Biochemist: The target is a bacterial protein containing a domain like that of the chemotaxis phosphatase CheX. Its sequence is: MNSADYKQLLKKAIIETIENLAFIQLIEAEDPRAFDSGPGYSQDMLSVYMPVKSEYGILIMSASNAILKETARNIFALEPDAEIGENVINDTVSELLNTVSGQFMRSLTPKDEFYELGLPVVGTFDLSNVNGESVSCAFETEHGDKLFISYIRISK

The starting design, an 87-residue minibinder, is: SEEEDLRRRIERLLERIDELDELERDPSPESTEELREFARDAREVLKEILKEGELEIFEEEAERLVEAARRVLRILKRRHREEERRQ

Co-folded model of the target and the binder:
């Protein structure tokens, strides 16, 4: 499977998850810049990552606080003006990545084969010593809120 | 069998959609909580469909659940605003 195939499956997984769980329409950005490129992509965003143990891979997602709050309100059927604490935001971003990773790996994995996922960790994954192939997708909502997702297969 | 379990959860949830008109007409706190429970249950089922990569299998069902959940959230938002105006 080549990088374009990985990217299409990742894009499908994130779009379907966000649209069906959060009721947020994502518009793909034309040129996903490097996710570690600095303050532009880290503005008021929360990062989460998750090992894909069966492929020696790592899924990394960053989403704006606005997307996560709207998602939490929809998932938990909260009041429109409810205060949403840090614990709820962290649970929300973790549940989103759990769902995306399951869908992504299911689509990537032959029906009768095994895949193994780790647990989501809220925080930024250290890319400074990572070698591997990667695919990335960037998205915006109609309100300009941002979401980034990347899959890195570490050490060939 | 896990797909069979999911299918039965989906079917039970879809049957509850038929009750939404009655719940919408009943402004009681009990009705509001039942609406909230439906929205949460629908999202858990939708999450499972997505995580297992079965959206294509259950596409029509998922669309119905999404529509119903969005309707319920609109009802809950309206009830919340009405409650705030009384206070």
């Amino acid at each position: 499977m080549n990088s374009a195939d990985y990217k299409q499956l990742l894009k499908k997984a994130i779009i379907e998850t966000i649209e069906n769980l959060a009721f947020i329409q994502l518009i793909e950005a034309e040129d996903p810049r490097a996710f570690d490129s600095g303050p532009g992509y880290s503005q008021d965003m929360l990062s989460v990552y998750m090992p894909v143990k069966s492929e020696y891979g790592i899924l990394i997602m960053s989403a704006s606080n606005a997307i996560l709050k709207e998602t939490a309100r929809n998932i938990f059927a909260l009041e429109p003006d409810a205060e949403i604490g840090e614990n709820v935001i962290n649970d929300t971003v973790s549940e989103l990545l759990n769902t995306v990773s399951g869908q992504f790996m299911r689509s990537l994995t032959p029906k009768d084969e095994f895949y193994e996922l780790g647990l989501p960790v809220v925080g930024t994954f250290d890319l400074s010593n990572v070698n591997g192939e990667s695919v990335s997708c960037a998205f915006e909502t109609e309100h300009g809120d941002k979401l980034f997702i990347s899959y890195i297969r570490i050490s060939k | 069998s896990e797909e069979e379990d999911l299918r039965r959860r989906i079917e039970r949830l879809l049957e509850r959609i038929d009750e939404l008109d009655e719940l919408e007409r009943d402004p009681s706190p009990e009705s509001t909580e039942e609406l909230r429970e439906f929205a949460r249950d629908a999202r858990e089922v939708l999450k499972e469909i997505l995580k297992e990569g079965e959206l294509e299998i259950f596409e029509e069902e998922a669309e119905r659940l999404v529509e119903a959940a969005r309707r319920v959230l609109r009802i809950l938002k309206r009830r919340h605003r009405e409650e705030e105006r009384r206070q």

Where does it sit?

Structural biologist: Its second and third helices lie across target helices bearing L21, N74, I75, E95 and T99, and neighbouring loops bearing F23, A77 and E79. All the structures and binding outcomes here are computed from models of the target–binder complex, not measured.

Biochemist: What does L46Q+K47W+G53D do to the binder?

Structural biologist: It is predicted to impair binding severely. In helix 2, K47 starts out against the target's L21 and T99, with a salt bridge to E95, while L46 and the loop residue G53 only graze the target. The candidate has no reliable placement. Losing the salt bridge may matter, but the mutations cannot be separated.

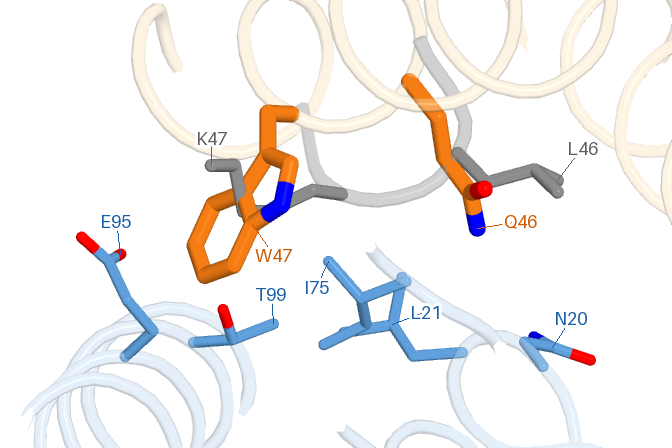
Binder mutations K47W and L46Q near target L21, E95 and T99, with old side chains gray, new ones orange and target residues blue. Dashes in these pictures mark polar contacts in a single prediction; the text counts only contacts that most of the models share.

Biochemist: And L50A, in helix 2?

Structural biologist: That candidate is predicted to bind far more weakly. L50 rests on the target's E16, T17, L21 and T99, and with alanine the model finds no convincing arrangement. The starting interface seems to depend on leucine's bulk.

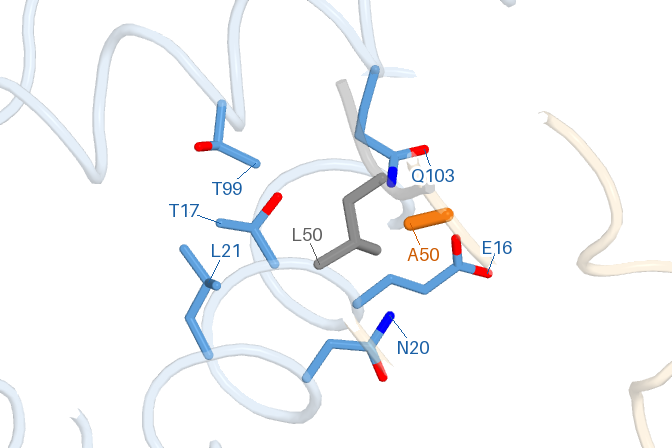
L50A beside target E16, T17, L21 and T99.

Biochemist: What about R40D, in the same helix?

Structural biologist: It is predicted to impair binding badly. R40 only brushes the target's I75 and F76, yet the aspartate version cannot be placed with confidence. Such light contacts don't explain this, though a negative charge may be unwelcome near the target's acidic E79 loop.

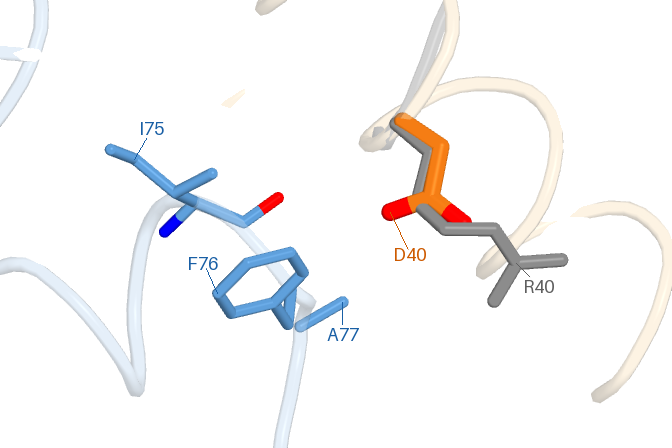
R40D, overlaid on the earlier design's pose, with target I75, F76 and A77.

Biochemist: How does L55I fare?

Structural biologist: It is predicted to bind more weakly. L55, in the loop after helix 2, lies against the target's E16, whereas isoleucine only skims E16, N20 and Q103. The binder's H80 also loses its hydrogen bond to target E79. Branching nearer the backbone may fit this spot less well. The starting design remains the running best.

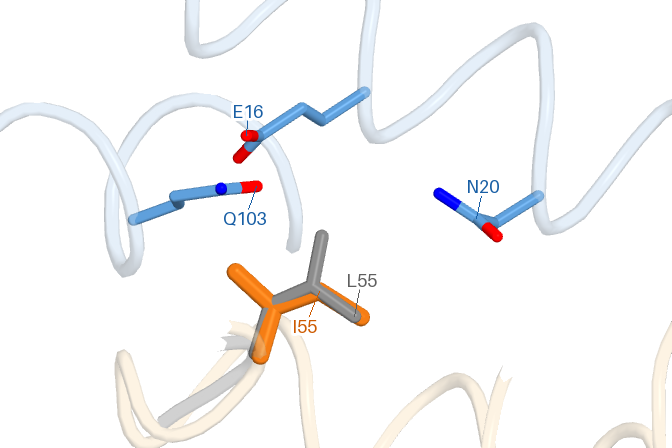
L55I with target E16, N20 and Q103.

Biochemist: What happens with A39V?

Structural biologist: It is predicted to improve binding greatly. A39, in helix 2, hardly reaches the target's A77, but valine sits against it, plausibly filling a small nonpolar gap. The binder's L46 also gains contact with target F23, and the backbone of L50 and K51 hydrogen-bonds to target R106, although L50 leaves E16, T17 and T99. This becomes the running best.

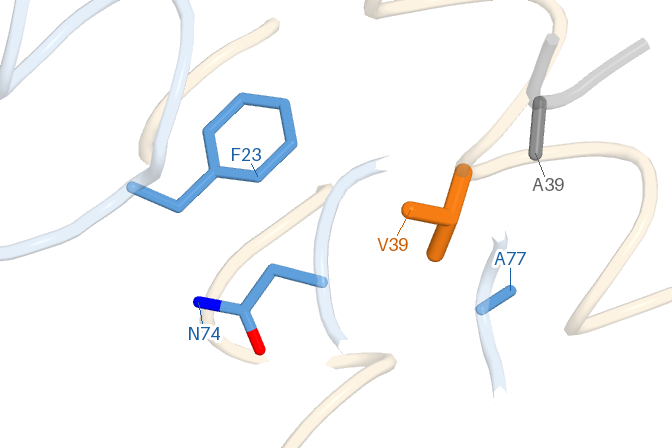
A39V with target F23, N74 and A77.

Biochemist: Suppose we add R43L+L46Y+K51R, all in helix 2.

Structural biologist: That candidate is predicted to bind more tightly. R43 gives up a hydrogen bond to the target's L21 backbone, a salt bridge with E95 and contact with F23, while leucine nestles against L21, N74 and I75. Y46 trades leucine's F23 contact for packing on target N20 and L21, hydrogen-bonding to N20 and the E16 backbone. R51 lies on target N98, without K51's backbone bond to R106. The binder's L50 shifts from target L21 to T17 and T99.

Leucine seems suited to the largely nonpolar patch and tyrosine to its polar rim, but no mutation can claim the gain alone. All three carry forward into the running best.

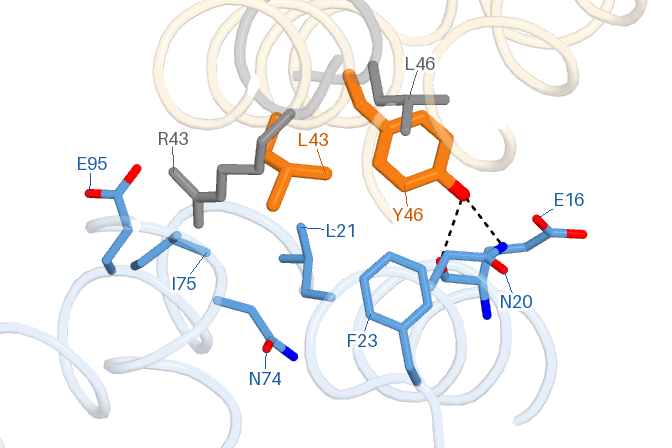
R43L and L46Y with target E16, N20, L21, N74, I75 and E95.

Biochemist: Then L43Y+G53Q+L55R?

Structural biologist: It is predicted to impair binding substantially. Y43 keeps leucine's partners and hydrogen-bonds to the target's N20 backbone, and Q53 bonds to the backbone of target Y115. But R55 loses leucine's hold on target E16, and the whole binder shifts. Its Y46 stops bonding to target E16, K47 leaves L21, and L50 leaves T17. The new bonds apparently don't pay for the displacement, whichever mutation causes it.

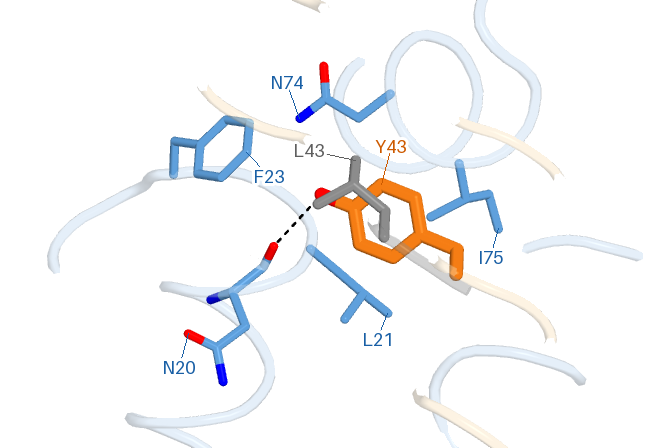
L43Y with target N20, L21, N74 and I75.

Biochemist: What does V39E give?

Structural biologist: The candidate is predicted to bind much more weakly. Valine's packing on the target's A77 disappears, and glutamate merely grazes N74. The binder's R40 now meets A77, but its V66 and L73 lose target F23 and N74, respectively. A charged side chain is probably a poor substitute in this small nonpolar space.

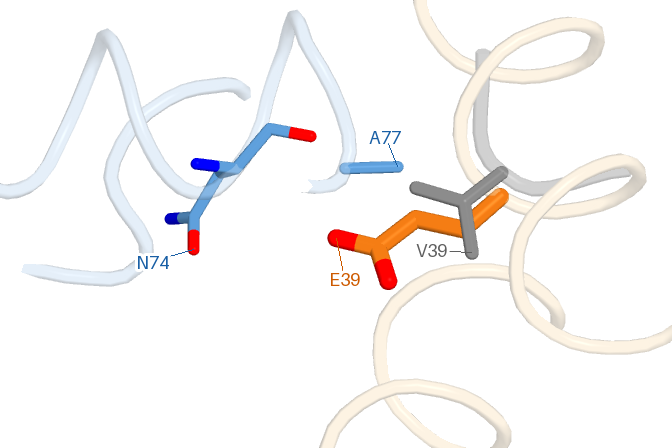
V39E with target N74 and A77.

Biochemist: And K47N?

Structural biologist: It is predicted to impair binding sharply. Lysine lays its long chain against the target's L21 and pairs its charge with E95. Asparagine hydrogen-bonds to E95 and T99 and rests on T99, but loses both the salt bridge and L21. I infer that the position needs reach and positive charge.

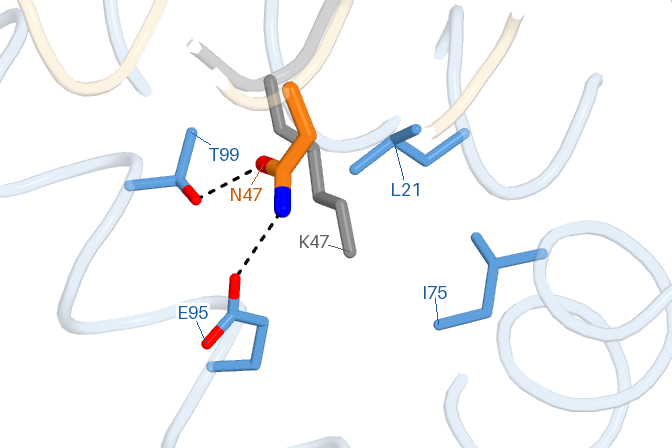
K47N with target L21, E95 and T99.

Biochemist: What about L50A again, on the present running best?

Structural biologist: Here it is predicted to improve binding. Leucine contacts the target's E16, T17 and T99, and alanine keeps only T99. The binder's Y46 also loses its bond to the target's E16 backbone, and L55 leaves E16. These losses don't explain the gain. Perhaps, with Y46 now covering target L21, leucine's bulk is dispensable and the helix settles better without it. The same mutation can evidently have opposite effects in different surroundings. A50 joins the running best.

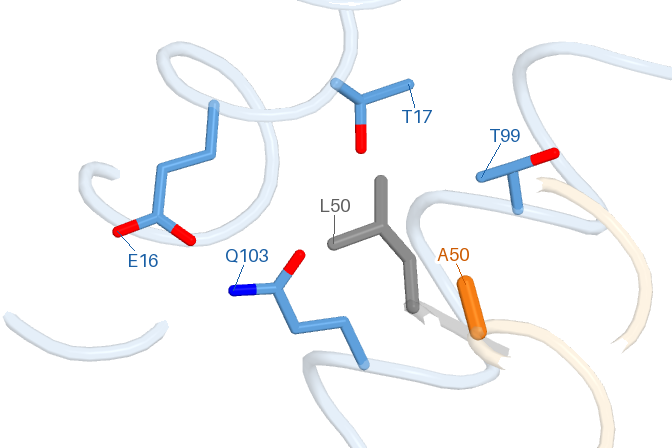
L50A with target E16, T17, T99 and Q103.

Biochemist: How about E52A, at the end of helix 2?

Structural biologist: It is predicted to leave binding essentially unchanged. Glutamate and alanine both make only glancing contact with the target's Y115, so this side chain probably contributes little. The running best keeps E52.

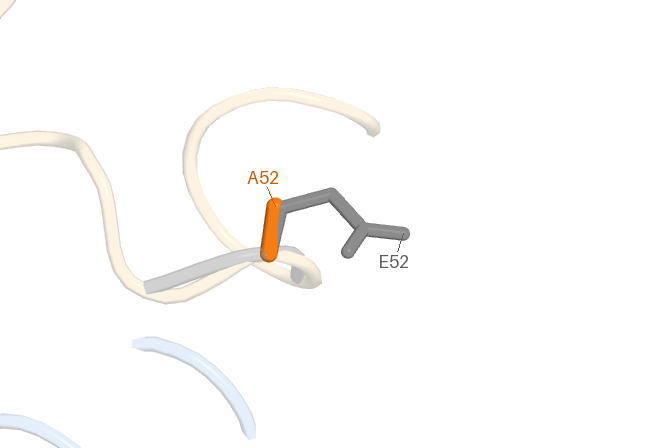
E52A, with no target residue near enough to be drawn.

Biochemist: What follows from A50Q?

Structural biologist: That candidate is predicted to bind far more weakly. Glutamine retains alanine's contact with the target's T99 and hydrogen-bonds to R106 through both side chain and backbone, while the binder's L55 comes away from target Q103. In this setting a longer side chain may disturb the fit more than its bonds help.

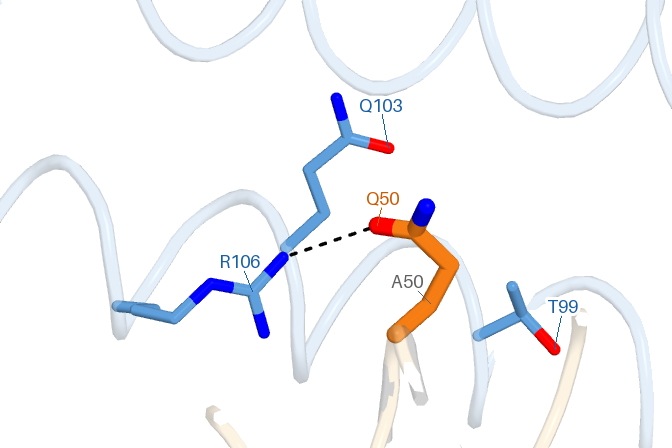
A50Q with target T99, Q103 and R106.

Biochemist: And V39L+R51Y+K77L?

Structural biologist: Together they are predicted to impair binding heavily. In the running best, V39 meets the target's A77, R51 meets N98, and K77, in helix 3, just brushes P80. The candidate yields no trustworthy complex. Leucine might overfill valine's space, but either other mutation could be responsible.

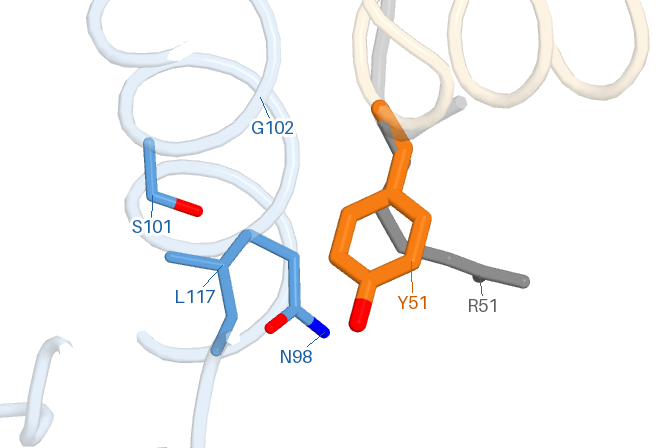
R51Y with target N98, S101, G102 and L117.

Biochemist: How does R40E+A50E+R70K do?

Structural biologist: It is predicted to bind much more weakly. R40 now lies on the target's F76, A50 on T99, and helix 3's R70 on F23; after the mutations, the binder's position is uncertain. The result echoes R40D and A50Q, without showing which change matters here.

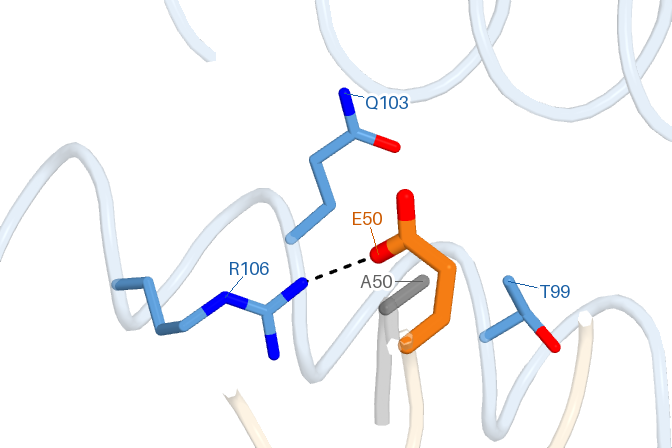
A50E with target T99, Q103 and R106.

Biochemist: What about R70Q by itself?

Structural biologist: It is predicted to impair binding. Glutamine still touches the target's F23, but the binder's A50 loses target T99. Arginine's long chain and flat, charged tip may suit an aromatic ring better, though the contacts don't establish that.

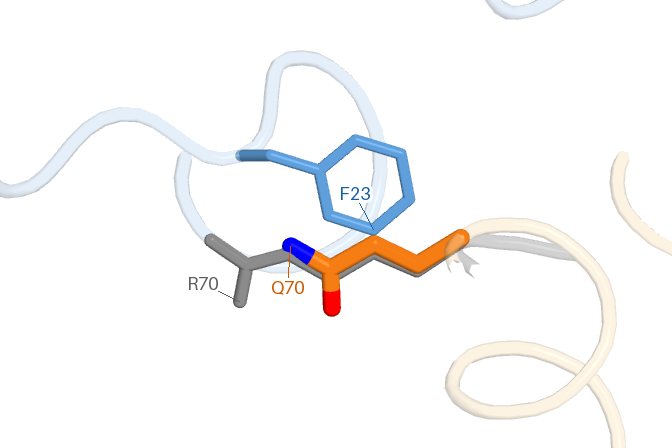
R70Q with target F23.

Biochemist: And G53I, in the loop?

Structural biologist: The candidate is predicted to bind far more weakly. Glycine sits lightly by the target's G102, R106 and Y115, while isoleucine only skims R106. The binder's A50 moves from target T99 to Q103, and L55 loses Q103. The loop may need glycine's small size or backbone freedom, which would also fit the candidates carrying D53 and Q53.

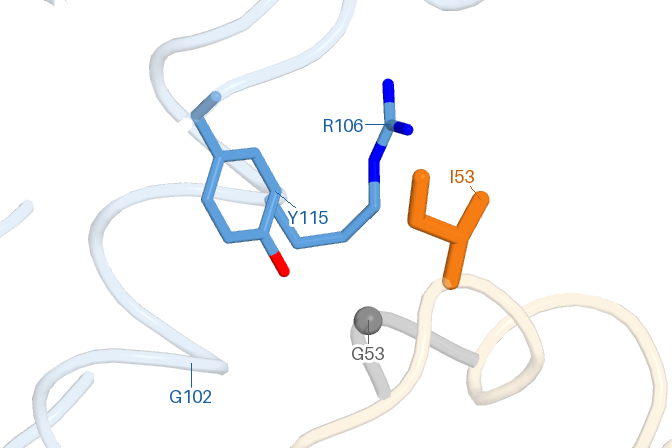
G53I with target G102, R106 and Y115.

Biochemist: What does R36F+R51F+R70K do?

Structural biologist: It is predicted to impair binding greatly. R36, in helix 2, hydrogen-bonds to the target's A77 backbone and forms a salt bridge with E79; phenylalanine touches both but can make neither bond. F51 and K70 keep contact with target N98 and F23, respectively, while A50 loses T99. Losing R36's bonds is a plausible cause, though it isn't isolated.

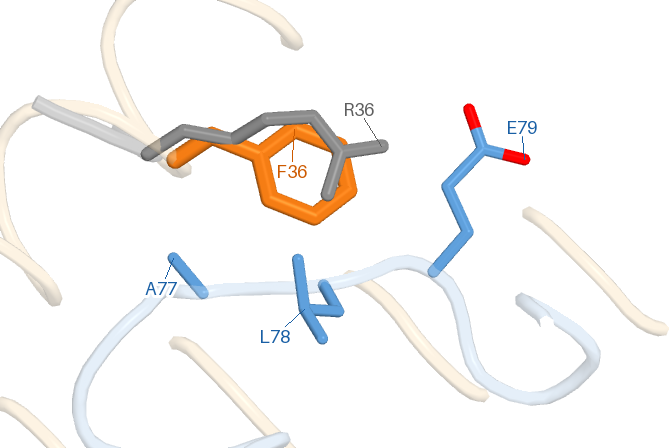
R36F with target A77, L78 and E79.

Biochemist: Which design comes out best overall?

Structural biologist: The one carrying A39V+R43L+L46Y+L50A+K51R. It is predicted to bind far more tightly than the start, with a confidently modelled interface. Its sequence is: SEEEDLRRRIERLLERIDELDELERDPSPESTEELREFVRDALEVYKEIAREGELEIFEEEAERLVEAARRVLRILKRRHREEERRQ

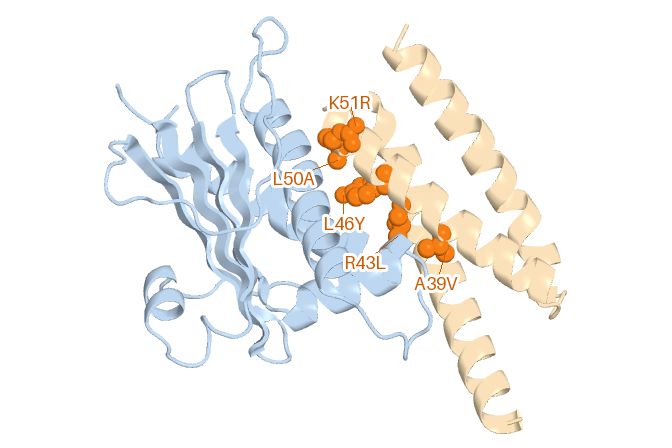
The final complex, with the target pale blue, the binder pale orange and side chains that differ from the start as orange spheres.

Biochemist: So what does this target want from a binder?

Structural biologist: The predictions favor a closely fitted helix 2, with compact, nonpolar V39 against the target's A77 and long, positive K47 spanning its L21 and E95. As a group, they favor nonpolar L43 on target L21 and I75, aromatic Y46 hydrogen-bonding to N20, and R51 on N98. With those in place, small A50 is preferred over target T99, although the starting design needs leucine there.

The favored design also keeps R36 paired with target E79, R40 on F76, and G53 and L55 in the loop. From helix 3, R70 and L73 cover target F23, and H80 hydrogen-bonds to E79. The predictions argue against acidic residues at binder positions 39 and 40, a short neutral one at 47, bulk at 53, and gaining hydrogen bonds at the expense of the surrounding fit.